# Reading an antibody interface, change by change

The target is a Nuclear transport factor 2 family protein from Oceanospirillaceae, possibly one domain of the full protein. The binder is an antibody Fv, a VH and a VL domain.

Target sequence: MNITQPLRTDIEGACIRLVLDAVHAVDQQIYRDFADCFSADGLLYRPGQSEPLRGPAAILDAYESRPASRMTRHICTNMRVDIHSVTSSTVYSYVQLYAKDLSDADSSSAPALKVGEFEDHCVCQNGRWLIAERKARFVM
Starting antibody, VH then VL: VH: QVQLVQSGAEVKKPGASVKVSCKASGYTFKNYSIHWVRQAPGQGLEWMGEIIVIVGVANYNEKFNTRVTMTRDTSTSTVYMELSSLRSEDTAVYYCVLMALGRGLELIVYWGQGTTVTVSS VL: DIQLTQSPSFLSASVGDRVTITCSASTSVYTMEWYQQKPGKAPKLLIYTVTNLASGVPSRFSGSGSGTEFTLTISSLQPEDFATYYCHQDTYTSATFGQGTKLEIK

The predicted pose of the binder on its target:
């Protein structure tokens, strides 16, 4: 019997849920919930940006300025979790990002699609899993 | 090879503070937590807390009631444990400990050599 | 916080004896580690995740248990097994050691 299976399941499940909760929050434009998925000095490296956003306040400020008419769906798949310790893991995700501006007069147009990856270093602090570092990039 | 090398022995007066360092090598420093464990003479092992290196924040044993502070310096791959308002019962050997999970979830444990802290009037 | 209580606190036994040390947790835990410590040395990992021998540990050591009750067994005690033994658990919020069991060889 493999006694380690419940520990593995708990950590992987929590980390995968964190990543999915973060994309759900940003796609629902609940930007405070998105920002609060990050640790206090958590780093968010966005595709094509030379400098990371640092901490929930900076993340919230950057995302609140986006037009409300812009709709996104981040479809995360092929998720793998590398467990480092009971408090530290890295989640790797493929991401399909669909985006469309609903104010666009041509409502029949297909959403823009970009395919990318997240590399999320997740940590557990005070019983809560948080993203300490997200490296996001487009690959095609 | 993984190594944890601690600072040398300390002798302190009650009410003072002590700061013990633990320099890590042989692994990706930011990926792992470092635990601190102490052992008073003739007593058992006592977990003091862990520092989550990538964020520099610790989970503490509540027994120490904010007397303990754990920090790190990523540029030197070093963690620190500072214990303030020292009492004679804080006389102990203080260990830094790496507790890592391998790919198969095997536990791999490395102990520092220990730092003796003596608190006497 | 999870409390670990070992029994017995002190044990005297002869070479060749079967020795059992227990560890009771205040709430259910999924993992349990056992450490051996000799005077003047850092603890050495014997058993991780309840039943798994750490590298280089003799097969006379074994672990068992689940929920709140766990055991370390030495099937045939050797002179080098004189030591203090600790149980340990780690959650993502805290870790705890048992109070220890001192094993002396008659």
């Amino acid at each position: 019997m493999n006694i380690t299976q419940p520990l593995r399941t708990d950590i992987e499940g929590a980390c995968i849920r964190l990543v999915l909760d973060a994309v759900h929050a940003v796609d629902q434009q609940i930007y405070r919930d998105f920002a609060d998925c990050f640790s206090a000095d958590g780093l968010l490296y966005r595709p094509g940006q030379s400098e990371p956003l640092r901490g929930p306040a900076a993340i919230l400020d950057a995302y609140e300025s986006r037009p409300a008419s812009r709709m996104t769906r981040h479809i995360c798949t092929n998720m793998r979790v590398d467990i480092h310790s009971v408090t530290s893991s890295t989640v790797y995700s493929y991401v399909q990002l669909y985006a469309k501006d609903l104010s666009d007069a041509d409502s029949s147009s297909a959403p823009a699609l970009k395919v990318g990856e997240f590399e999320d270093h997740c940590v557990c602090q005070n019983g809560r899993w948080l993203i300490a570092e997200r490296k996001a990039r487009f690959v095609m | 090879q993984v190594q944890l090398v601690q600072s040398g022995a300390e002798v302190k007066k009650p009410g003072a503070s002590v700061k013990v360092s633990c320099k890590a090598s042989g692994y990706t420093f930011k990926n792992y937590s470092i635990h601190w464990v102490r052992q008073a003479p003739g007593q058992g092992l006592e977990w003091m807390g862990e520092i989550i290196v990538i964020v520099g924040v610790a989970n503490y044993n509540e027994k120490f009631n904010t007397r303990v502070t754990m920090t790190r310096d990523t540029s030197t791959s070093t963690v620190y444990m500072e214990l303030s308002s020292l009492r004679s019962e804080d006389t102990a050997v203080y260990y830094c400990v790496l507790m890592a999970l391998g790919r198969g979830l095997e536990l791999i444990v490395y102990w520092g050599q220990g730092t003796t802290v003596t608190v006497s009037s | 916080d999870i409390q670990l209580t070992q029994s017995p606190s002190f044990l005297s036994a002869s070479v060749g004896d079967r020795v059992t040390i227990t560890c009771s947790a205040s709430t259910s835990v999924y993992t349990m580690e056992w450490y051996q410590q000799k005077p003047g040395k850092a603890p050495k990992l014997l058993i991780y995740t309840v039943t798994n021998l750490a590298s280089g540990v003799p097969s006379r050591f074994s672990g068992s248990g689940s929920g709140t009750e766990f055991t370390l067994t030495i099937s045939s005690l050797q002179p080098e097994d004189f030591a203090t033994y600790y149980c340990h658990q780690d959650t993502y919020t805290s870790a705890t050691f048992g109070q220890g069991t001192k094993l002396e060889i008659k």

Residues are numbered sequentially along each chain, not by an antibody scheme. Every structure and every verdict below comes from computation; nobody has measured binding.

The site combines the target's N-terminal stretch (I3 to D10), the strand and loop from I83 to S88, and the strands and loop around H121 to G127, A132 and E133. In the starting model, VH E50 and S33 hydrogen-bond to T87, while VH I52, I54 and V55 cover V123, H121 and A132. VH L101 pairs backbone to backbone with H84, and VH L105 rests on T4, R8 and I83. VL T49, V50, Y92 and T93 cover the edges. VH K30 forms a salt bridge with E133 but sits near the like-charged K135.

Each candidate is compared with the parent sequence, meaning the best design so far.

## 1. VH position 33 and VL position 93

Would S to N at VH position 33, with T to L at VL position 93, likely compromise the binder's hold on the target? In the parent sequence, S33 (CDR-H1) hydrogen-bonds to T87, and T93 (CDR-L3) packs against N126.

Unlikely; the predicted hold stays about the same, and the parent sequence is kept. N33 still hydrogen-bonds to T87, probably because its side chain is also polar. L93 only grazes N126 and G127.

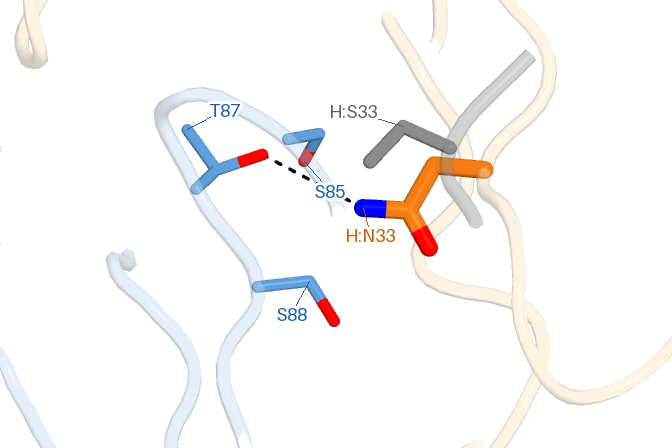
VH S33N beside target residues S85, T87 and S88, with the old side chain gray, the new one orange and the target blue. Dashes in these pictures mark polar contacts in a single prediction; the text follows the consensus of the predictions, so the two can differ.

## 2. VH positions 31 and 52

Choose one label for N to K at VH position 31 with I to K at VH position 52: beneficial, detrimental or neutral. N31 (CDR-H1) packs on H84, and its backbone hydrogen-bonds to S88. I52 (CDR-H2) packs on V123.

Detrimental, by a large predicted margin; the parent sequence stays. The model no longer finds a placement it can trust, so there are no new contacts to read. A likely factor is the charge K52 would bring to greasy V123, though the two changes are not separated.

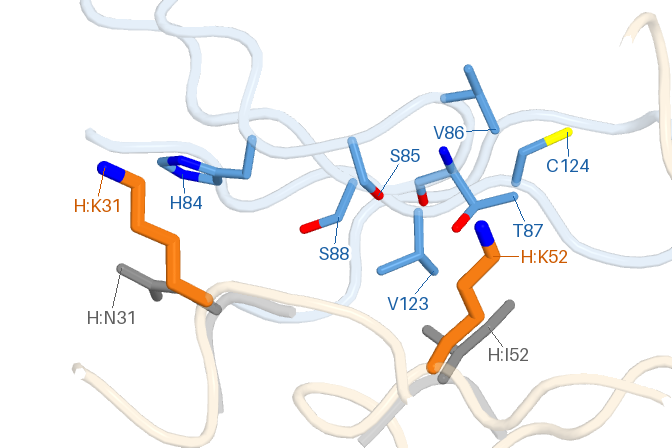
VH I52K and N31K, laid onto the earlier design's pose, near H84, T87, S88 and V123.

## 3. VH position 31 and VL position 92

Is N to D at VH position 31, with Y to P at VL position 92, something I'd regret ordering, binding-wise? N31 touches H84 and S88 as before; Y92 (CDR-L3) packs on V86 and C124.

No; predicted binding improves, and both changes carry forward. P92 keeps V86 and C124, while D31 merely brushes H84. Elsewhere, VH N59 now hydrogen-bonds to the backbone of C124, and VL Y30 reaches L7. Those gains may explain the result, but credit can't be divided between the two changes.

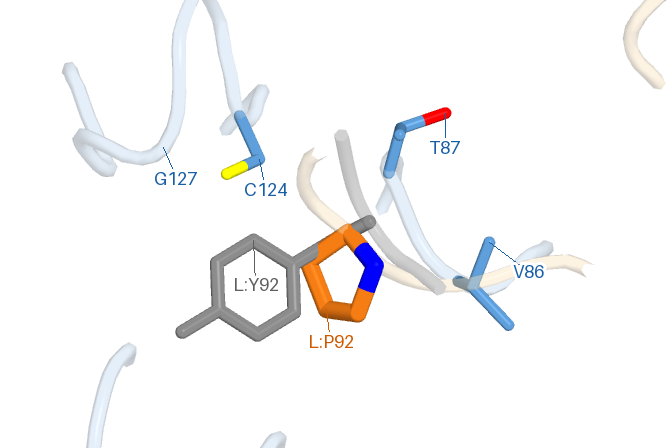
VL Y92P near V86, T87, C124 and G127.

## 4. VL positions 30 and 90

Identify the impact of Y to R at VL position 30 and D to R at VL position 90 on the binding strength of this binder. Y30 (CDR-L1) packs on L7 and hydrogen-bonds to D10; D90 (CDR-L3) packs on V86.

Predicted binding strength falls sharply, and the parent sequence stays. The modelled complex loses its reliable arrangement. R is longer than D, so crowding near V86 is one possible cause, but the contacts can't confirm it.

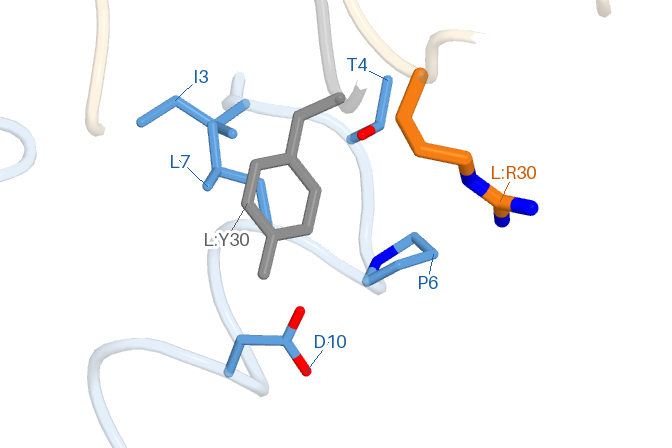
VL Y30R near I3, T4, P6, L7 and D10.

## 5. VH positions 50 and 105, VL position 92

Would E to L at VH position 50, L to Y at VH position 105 and P to F at VL position 92 likely compromise the hold? E50 (CDR-H2) hydrogen-bonds to T87 and packs on it, L105 (CDR-H3) packs on R8, and P92 covers V86 and C124.

Yes, and severely, by prediction; the parent sequence stays. No dependable pose emerges. L50 cannot make a side-chain hydrogen bond to T87, which probably hurts, but three changes arrive together.

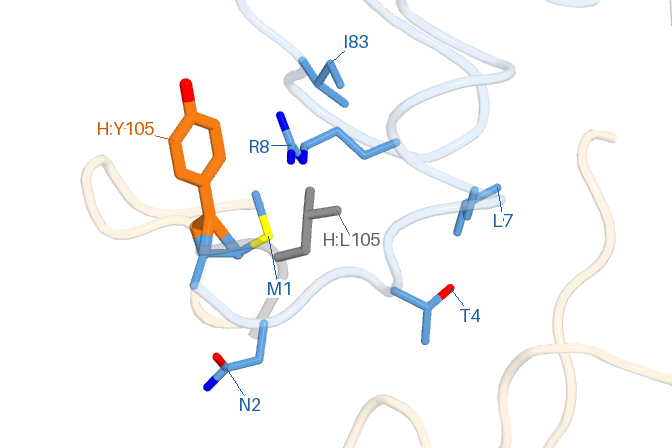
VH L105Y near T4, L7, R8 and I83.

## 6. VH positions 59 and 104

Beneficial, detrimental or neutral: which label suits N to Y at VH position 59 with G to Y at VH position 104? N59 (CDR-H2) hydrogen-bonds to the backbone of C124. G104 (CDR-H3) has no steady contact with the target.

Detrimental, again by a large predicted margin, so the parent sequence stays. The model can't place the pair with confidence. Two bulky aromatic rings replace small side chains, and crowding is a reasonable suspicion.

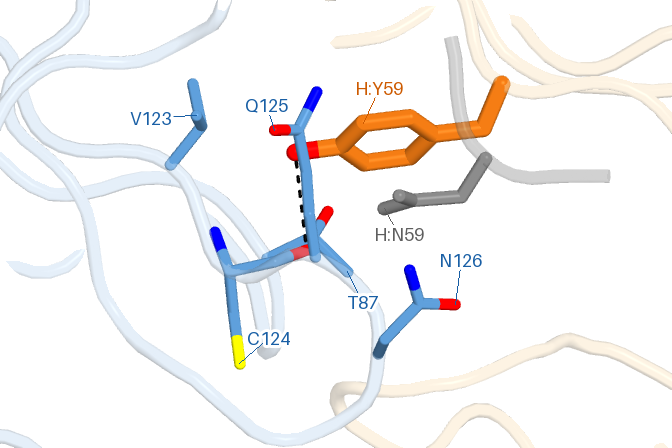
VH N59Y near T87, V123, C124, Q125 and N126.

## 7. VH position 54, VL positions 90 and 91

Would I regret ordering I to R at VH position 54, D to Q at VL position 90 and T to N at VL position 91? I54 (CDR-H2) packs on H121, D90 on V86, and T91 (CDR-L3) only skims V86 and T87.

No; predicted binding improves by a wide margin, and all three changes carry forward. R54 spans H84 and H121, perhaps because its side chain is longer. Q90 still packs on V86, and N91 still skims its neighbors. VH L105 also regains I83. The three contributions remain untangled.

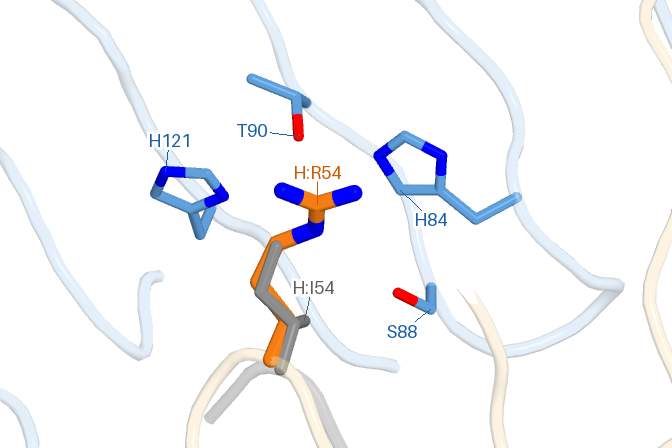
VH I54R near H84, S88, T90 and H121.

## 8. VH position 50 and VL position 93

What is the impact on binding strength of E to T at VH position 50 with T to Y at VL position 93? E50 hydrogen-bonds to T87, and T93 lightly meets G127.

Binding strength is predicted to decrease, and the parent sequence stays. Y93 gains packing on N126 and G127, but T50 has no steady contact. VH V55 also drops H121 and A132. The shorter T50 probably fails to replace E50's polar link to T87.

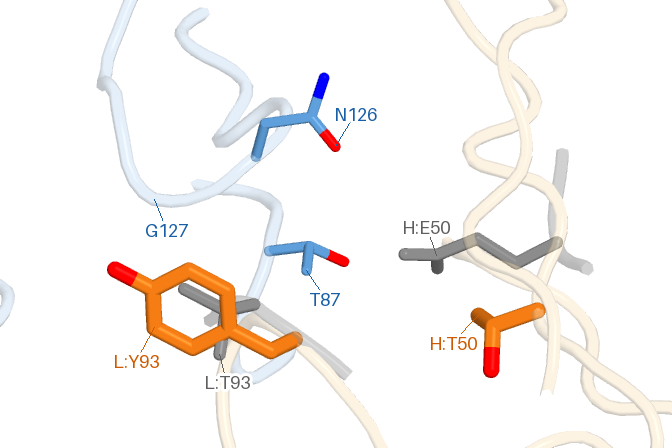
VL T93Y and VH E50T near T87, N126 and G127.

## 9. VH positions 52 and 104

Would I to F at VH position 52, with G to Q at VH position 104, likely weaken the hold? I52 packs on T87, S88 and V123; G104 just meets R8.

Unlikely; the predicted hold is about the same, and the parent sequence stays. F52 keeps T87 and V123 and adds C124 and Q125, while Q104 still just meets R8. Both I and F are nonpolar, which plausibly suits V123.

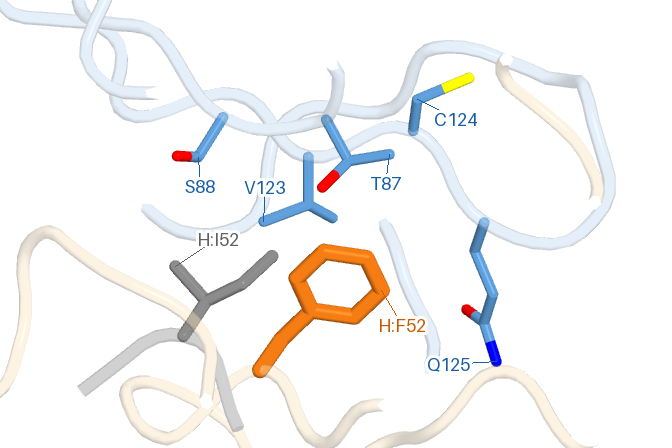
VH I52F near T87, S88, V123, C124 and Q125.

## 10. VL positions 92 and 93

Choose a label for P to L at VL position 92 with T to A at VL position 93: beneficial, detrimental or neutral. P92 packs on C124, and T93 has slight contact with G127.

Neutral, by prediction; the parent sequence stays. L92 packs on V86 and C124 and adds a backbone-to-backbone hydrogen bond with G127. A93 stays marginal. Why the extra contacts bring no predicted gain is unclear.

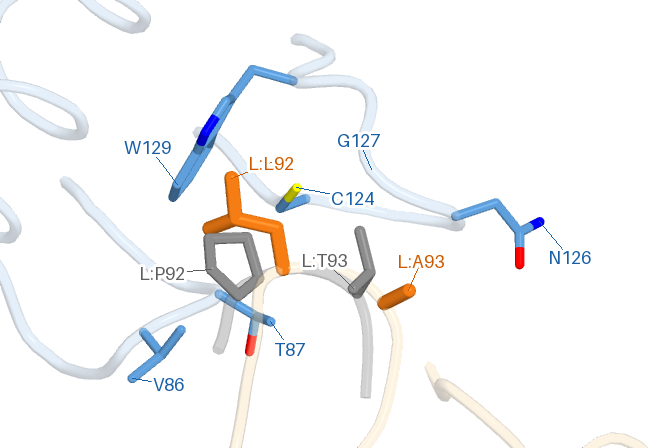
VL P92L and T93A near V86, C124, N126 and G127.

## 11. VH positions 55 and 103

Is V to N at VH position 55, with R to W at VH position 103, an order I'd regret? V55 (CDR-H2) packs on H121 and A132. R103 (CDR-H3) hydrogen-bonds to R8 through its backbone.

Probably; predicted binding gets far worse, and the parent sequence stays. The model offers no pose worth interpreting. N55 gives up a nonpolar side chain beside A132, a possible cause, but W103 may be equally to blame.

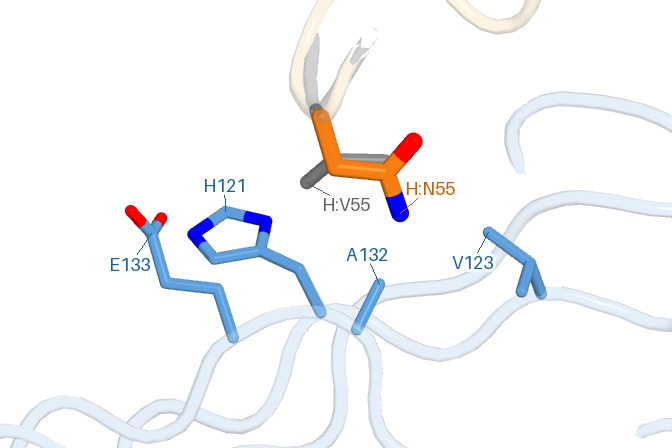
VH V55N, laid onto the earlier design's pose, near H121, V123, A132 and E133.

## 12. VH position 54, VL positions 31 and 95

Identify the impact of R to I at VH position 54, T to E at VL position 31 and A to S at VL position 95. R54 packs on H84 and H121, T31 (CDR-L1) lightly meets I3 and L7, and A95 (CDR-L3) has no steady contact.

Binding strength is predicted to decrease, and the parent sequence stays. The pose shifts: I54 meets H121 and A132 but not H84, E31 only grazes L7, and S95 remains without steady contact. The K30 to E133 salt bridge returns, with K135 again close by. Losing R54's reach to H84 probably contributes.

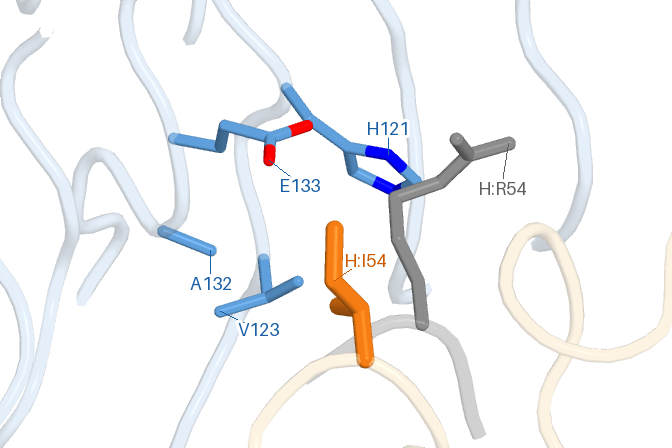
VH R54I, with the old binder laid onto the new pose, near H121, V123, A132 and E133.

## 13. VH positions 52 and 101

Would I to Q at VH position 52, with L to H at VH position 101, likely compromise the hold? I52 packs on T87, S88 and V123. L101 (CDR-H3) pairs with H84 through its backbone and packs on S85.

Yes, heavily, by prediction; the parent sequence stays. The pose shifts. Q52 hydrogen-bonds to the backbone of C124, and H101 keeps the backbone pairing, but E50 loses T87. Polar Q52 probably suits V123 less well than I52 does.

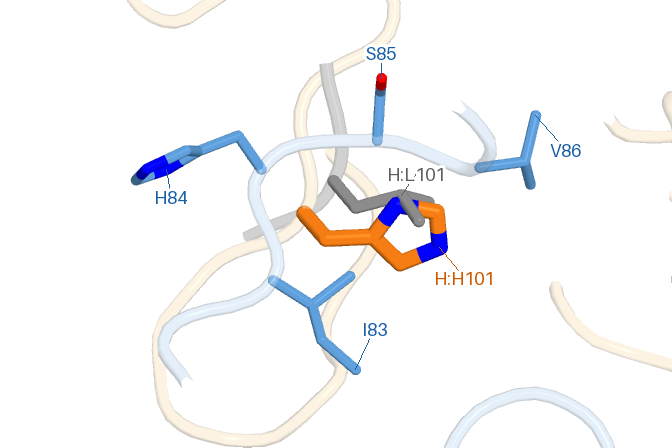
VH L101H near I83, H84, S85 and V86.

## 14. VH positions 50 and 101, VL position 92

Which label fits E to H at VH position 50, L to Y at VH position 101 and P to I at VL position 92: beneficial, detrimental or neutral? E50 hydrogen-bonds to T87, L101 pairs with H84 and packs on S85, and P92 packs on C124.

Detrimental, by a large predicted margin; the parent sequence stays. The model cannot settle the complex convincingly. Replacing E50 may cost the link to T87, but nothing here isolates that change.

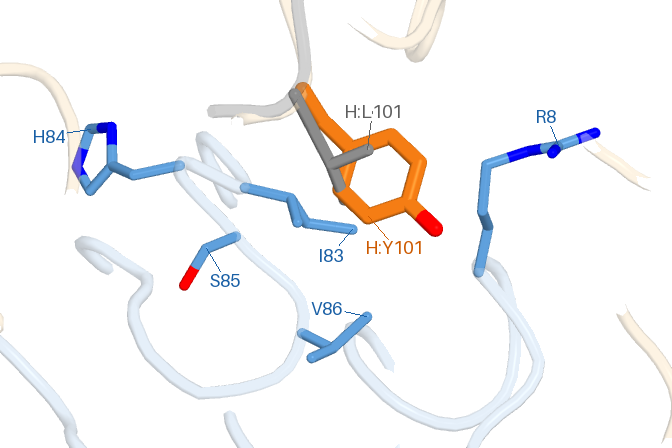
VH L101Y near R8, I83, H84, S85 and V86.

## 15. VH positions 55 and 101

Would V to Y at VH position 55, with L to M at VH position 101, be a regrettable order? V55 packs on H121 and A132; L101 pairs with H84 and packs on S85.

No; predicted binding improves, and both changes carry forward. Y55 hydrogen-bonds to H121 and E133 and packs on both and on A132. M101 keeps the backbone pairing but not the S85 packing. Y likely helps by combining an aromatic ring with a polar hydroxyl, though M101 came with it.

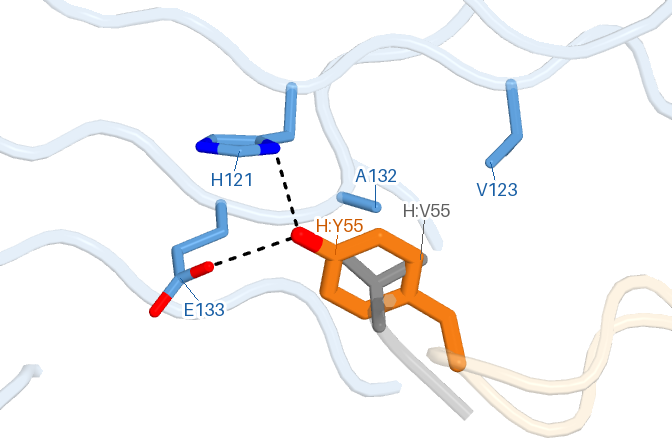
VH V55Y near H121, V123, A132 and E133.

## 16. VH positions 31, 55 and 101

What do D to N at VH position 31, Y to T at VH position 55 and M to L at VH position 101 do to binding strength? D31 has no steady contact, Y55 engages H121, A132 and E133, and M101 pairs with H84.

Predicted binding strength is essentially unaffected, and the parent sequence stays. The pose shifts. N31 packs on H84 and its backbone hydrogen-bonds to S88; T55 moves to V123 and Q125, hydrogen-bonding to the latter; L101 keeps H84 and packs on L7 and S85. These new contacts may offset the loss of Y55's.

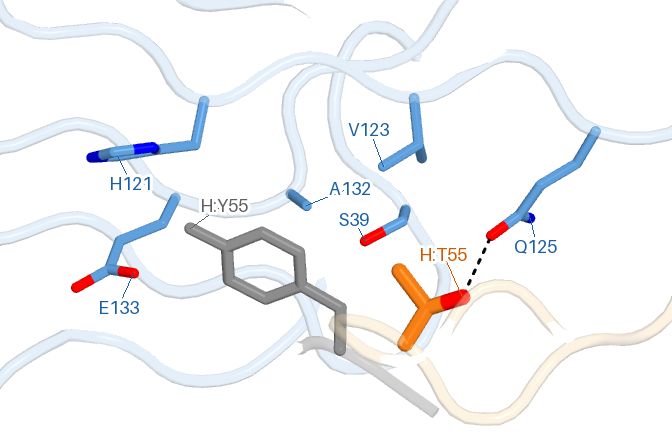
VH Y55T near H121, V123, Q125, A132 and E133.

## 17. VH positions 58 and 105, VL position 30

Would A to N at VH position 58, L to F at VH position 105 and Y to L at VL position 30 likely compromise the hold? A58 (CDR-H2) hydrogen-bonds to Q125 through its backbone, L105 packs on T4, and Y30 packs on P6, L7 and D10 while hydrogen-bonding to D10.

Unlikely; the predicted hold stays about the same, and the parent sequence is kept. N58 retains its backbone bond. F105 covers T4, R8 and I83, and L30 keeps its packing but loses the hydrogen bond. The larger F105 surface may compensate.

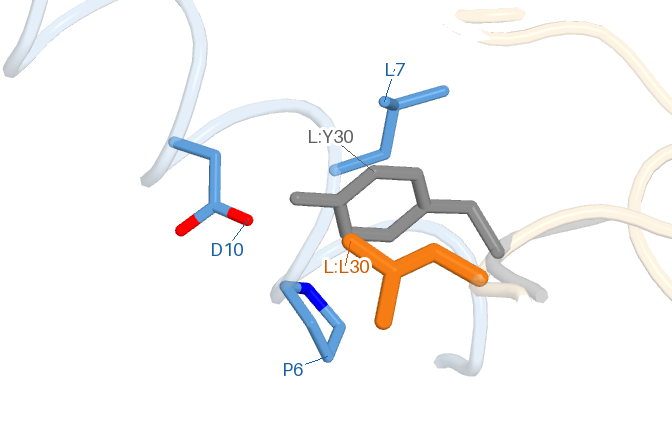
VL Y30L near P6, L7 and D10.

## The best design and what this target wants

The overall best is the candidate from section 15, predicted to be far better than the start. It carries VH D31, R54, Y55 and M101, and VL P92, Q90 and N91.

Final antibody, VH then VL: VH: QVQLVQSGAEVKKPGASVKVSCKASGYTFKDYSIHWVRQAPGQGLEWMGEIIVRYGVANYNEKFNTRVTMTRDTSTSTVYMELSSLRSEDTAVYYCVLMAMGRGLELIVYWGQGTTVTVSS VL: DIQLTQSPSFLSASVGDRVTITCSASTSVYTMEWYQQKPGKAPKLLIYTVTNLASGVPSRFSGSGSGTEFTLTISSLQPEDFATYYCHQQNPTSATFGQGTKLEIK

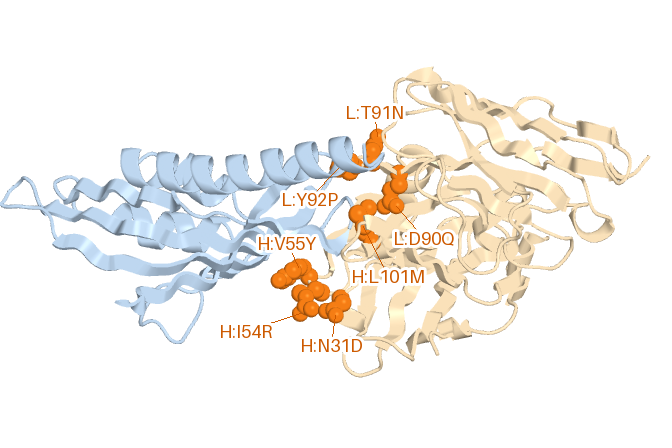
The whole final complex, with the target pale blue, the binder pale orange, and the side chains that differ from the start as orange spheres.

The predictions favor a binder built around CDR-H2. Keep E at VH 50 to hydrogen-bond with T87: L, T and H all appear in losing candidates, though always in company. Keep VH 52 nonpolar against V123; I and F serve, while K and Q accompany large losses. R at VH 54 has support in both directions, since gaining it goes with improvement and losing it with decline, each time alongside other changes. At VH 55, Y reaches H121, A132 and E133; T is tolerated in combination, and N is doubtful. N at VH 59 usefully bonds to the target's backbone at C124 and N126.

In CDR-H3, VH 101 should preserve the backbone pairing with H84. L and M both fit, while H and Y appear only in failing combinations. Nonpolar L or F suits VH 105 near T4; Y is suspect but not isolated. In CDR-H1, D or N looks safer than K at VH 31.

On VL, Y or L at position 30 suits P6 and L7, whereas R is a risk. Q works at position 90 against V86, and P or L at position 92 near C124. Above all, avoid placing charge against V123 or adding bulk without checking for room.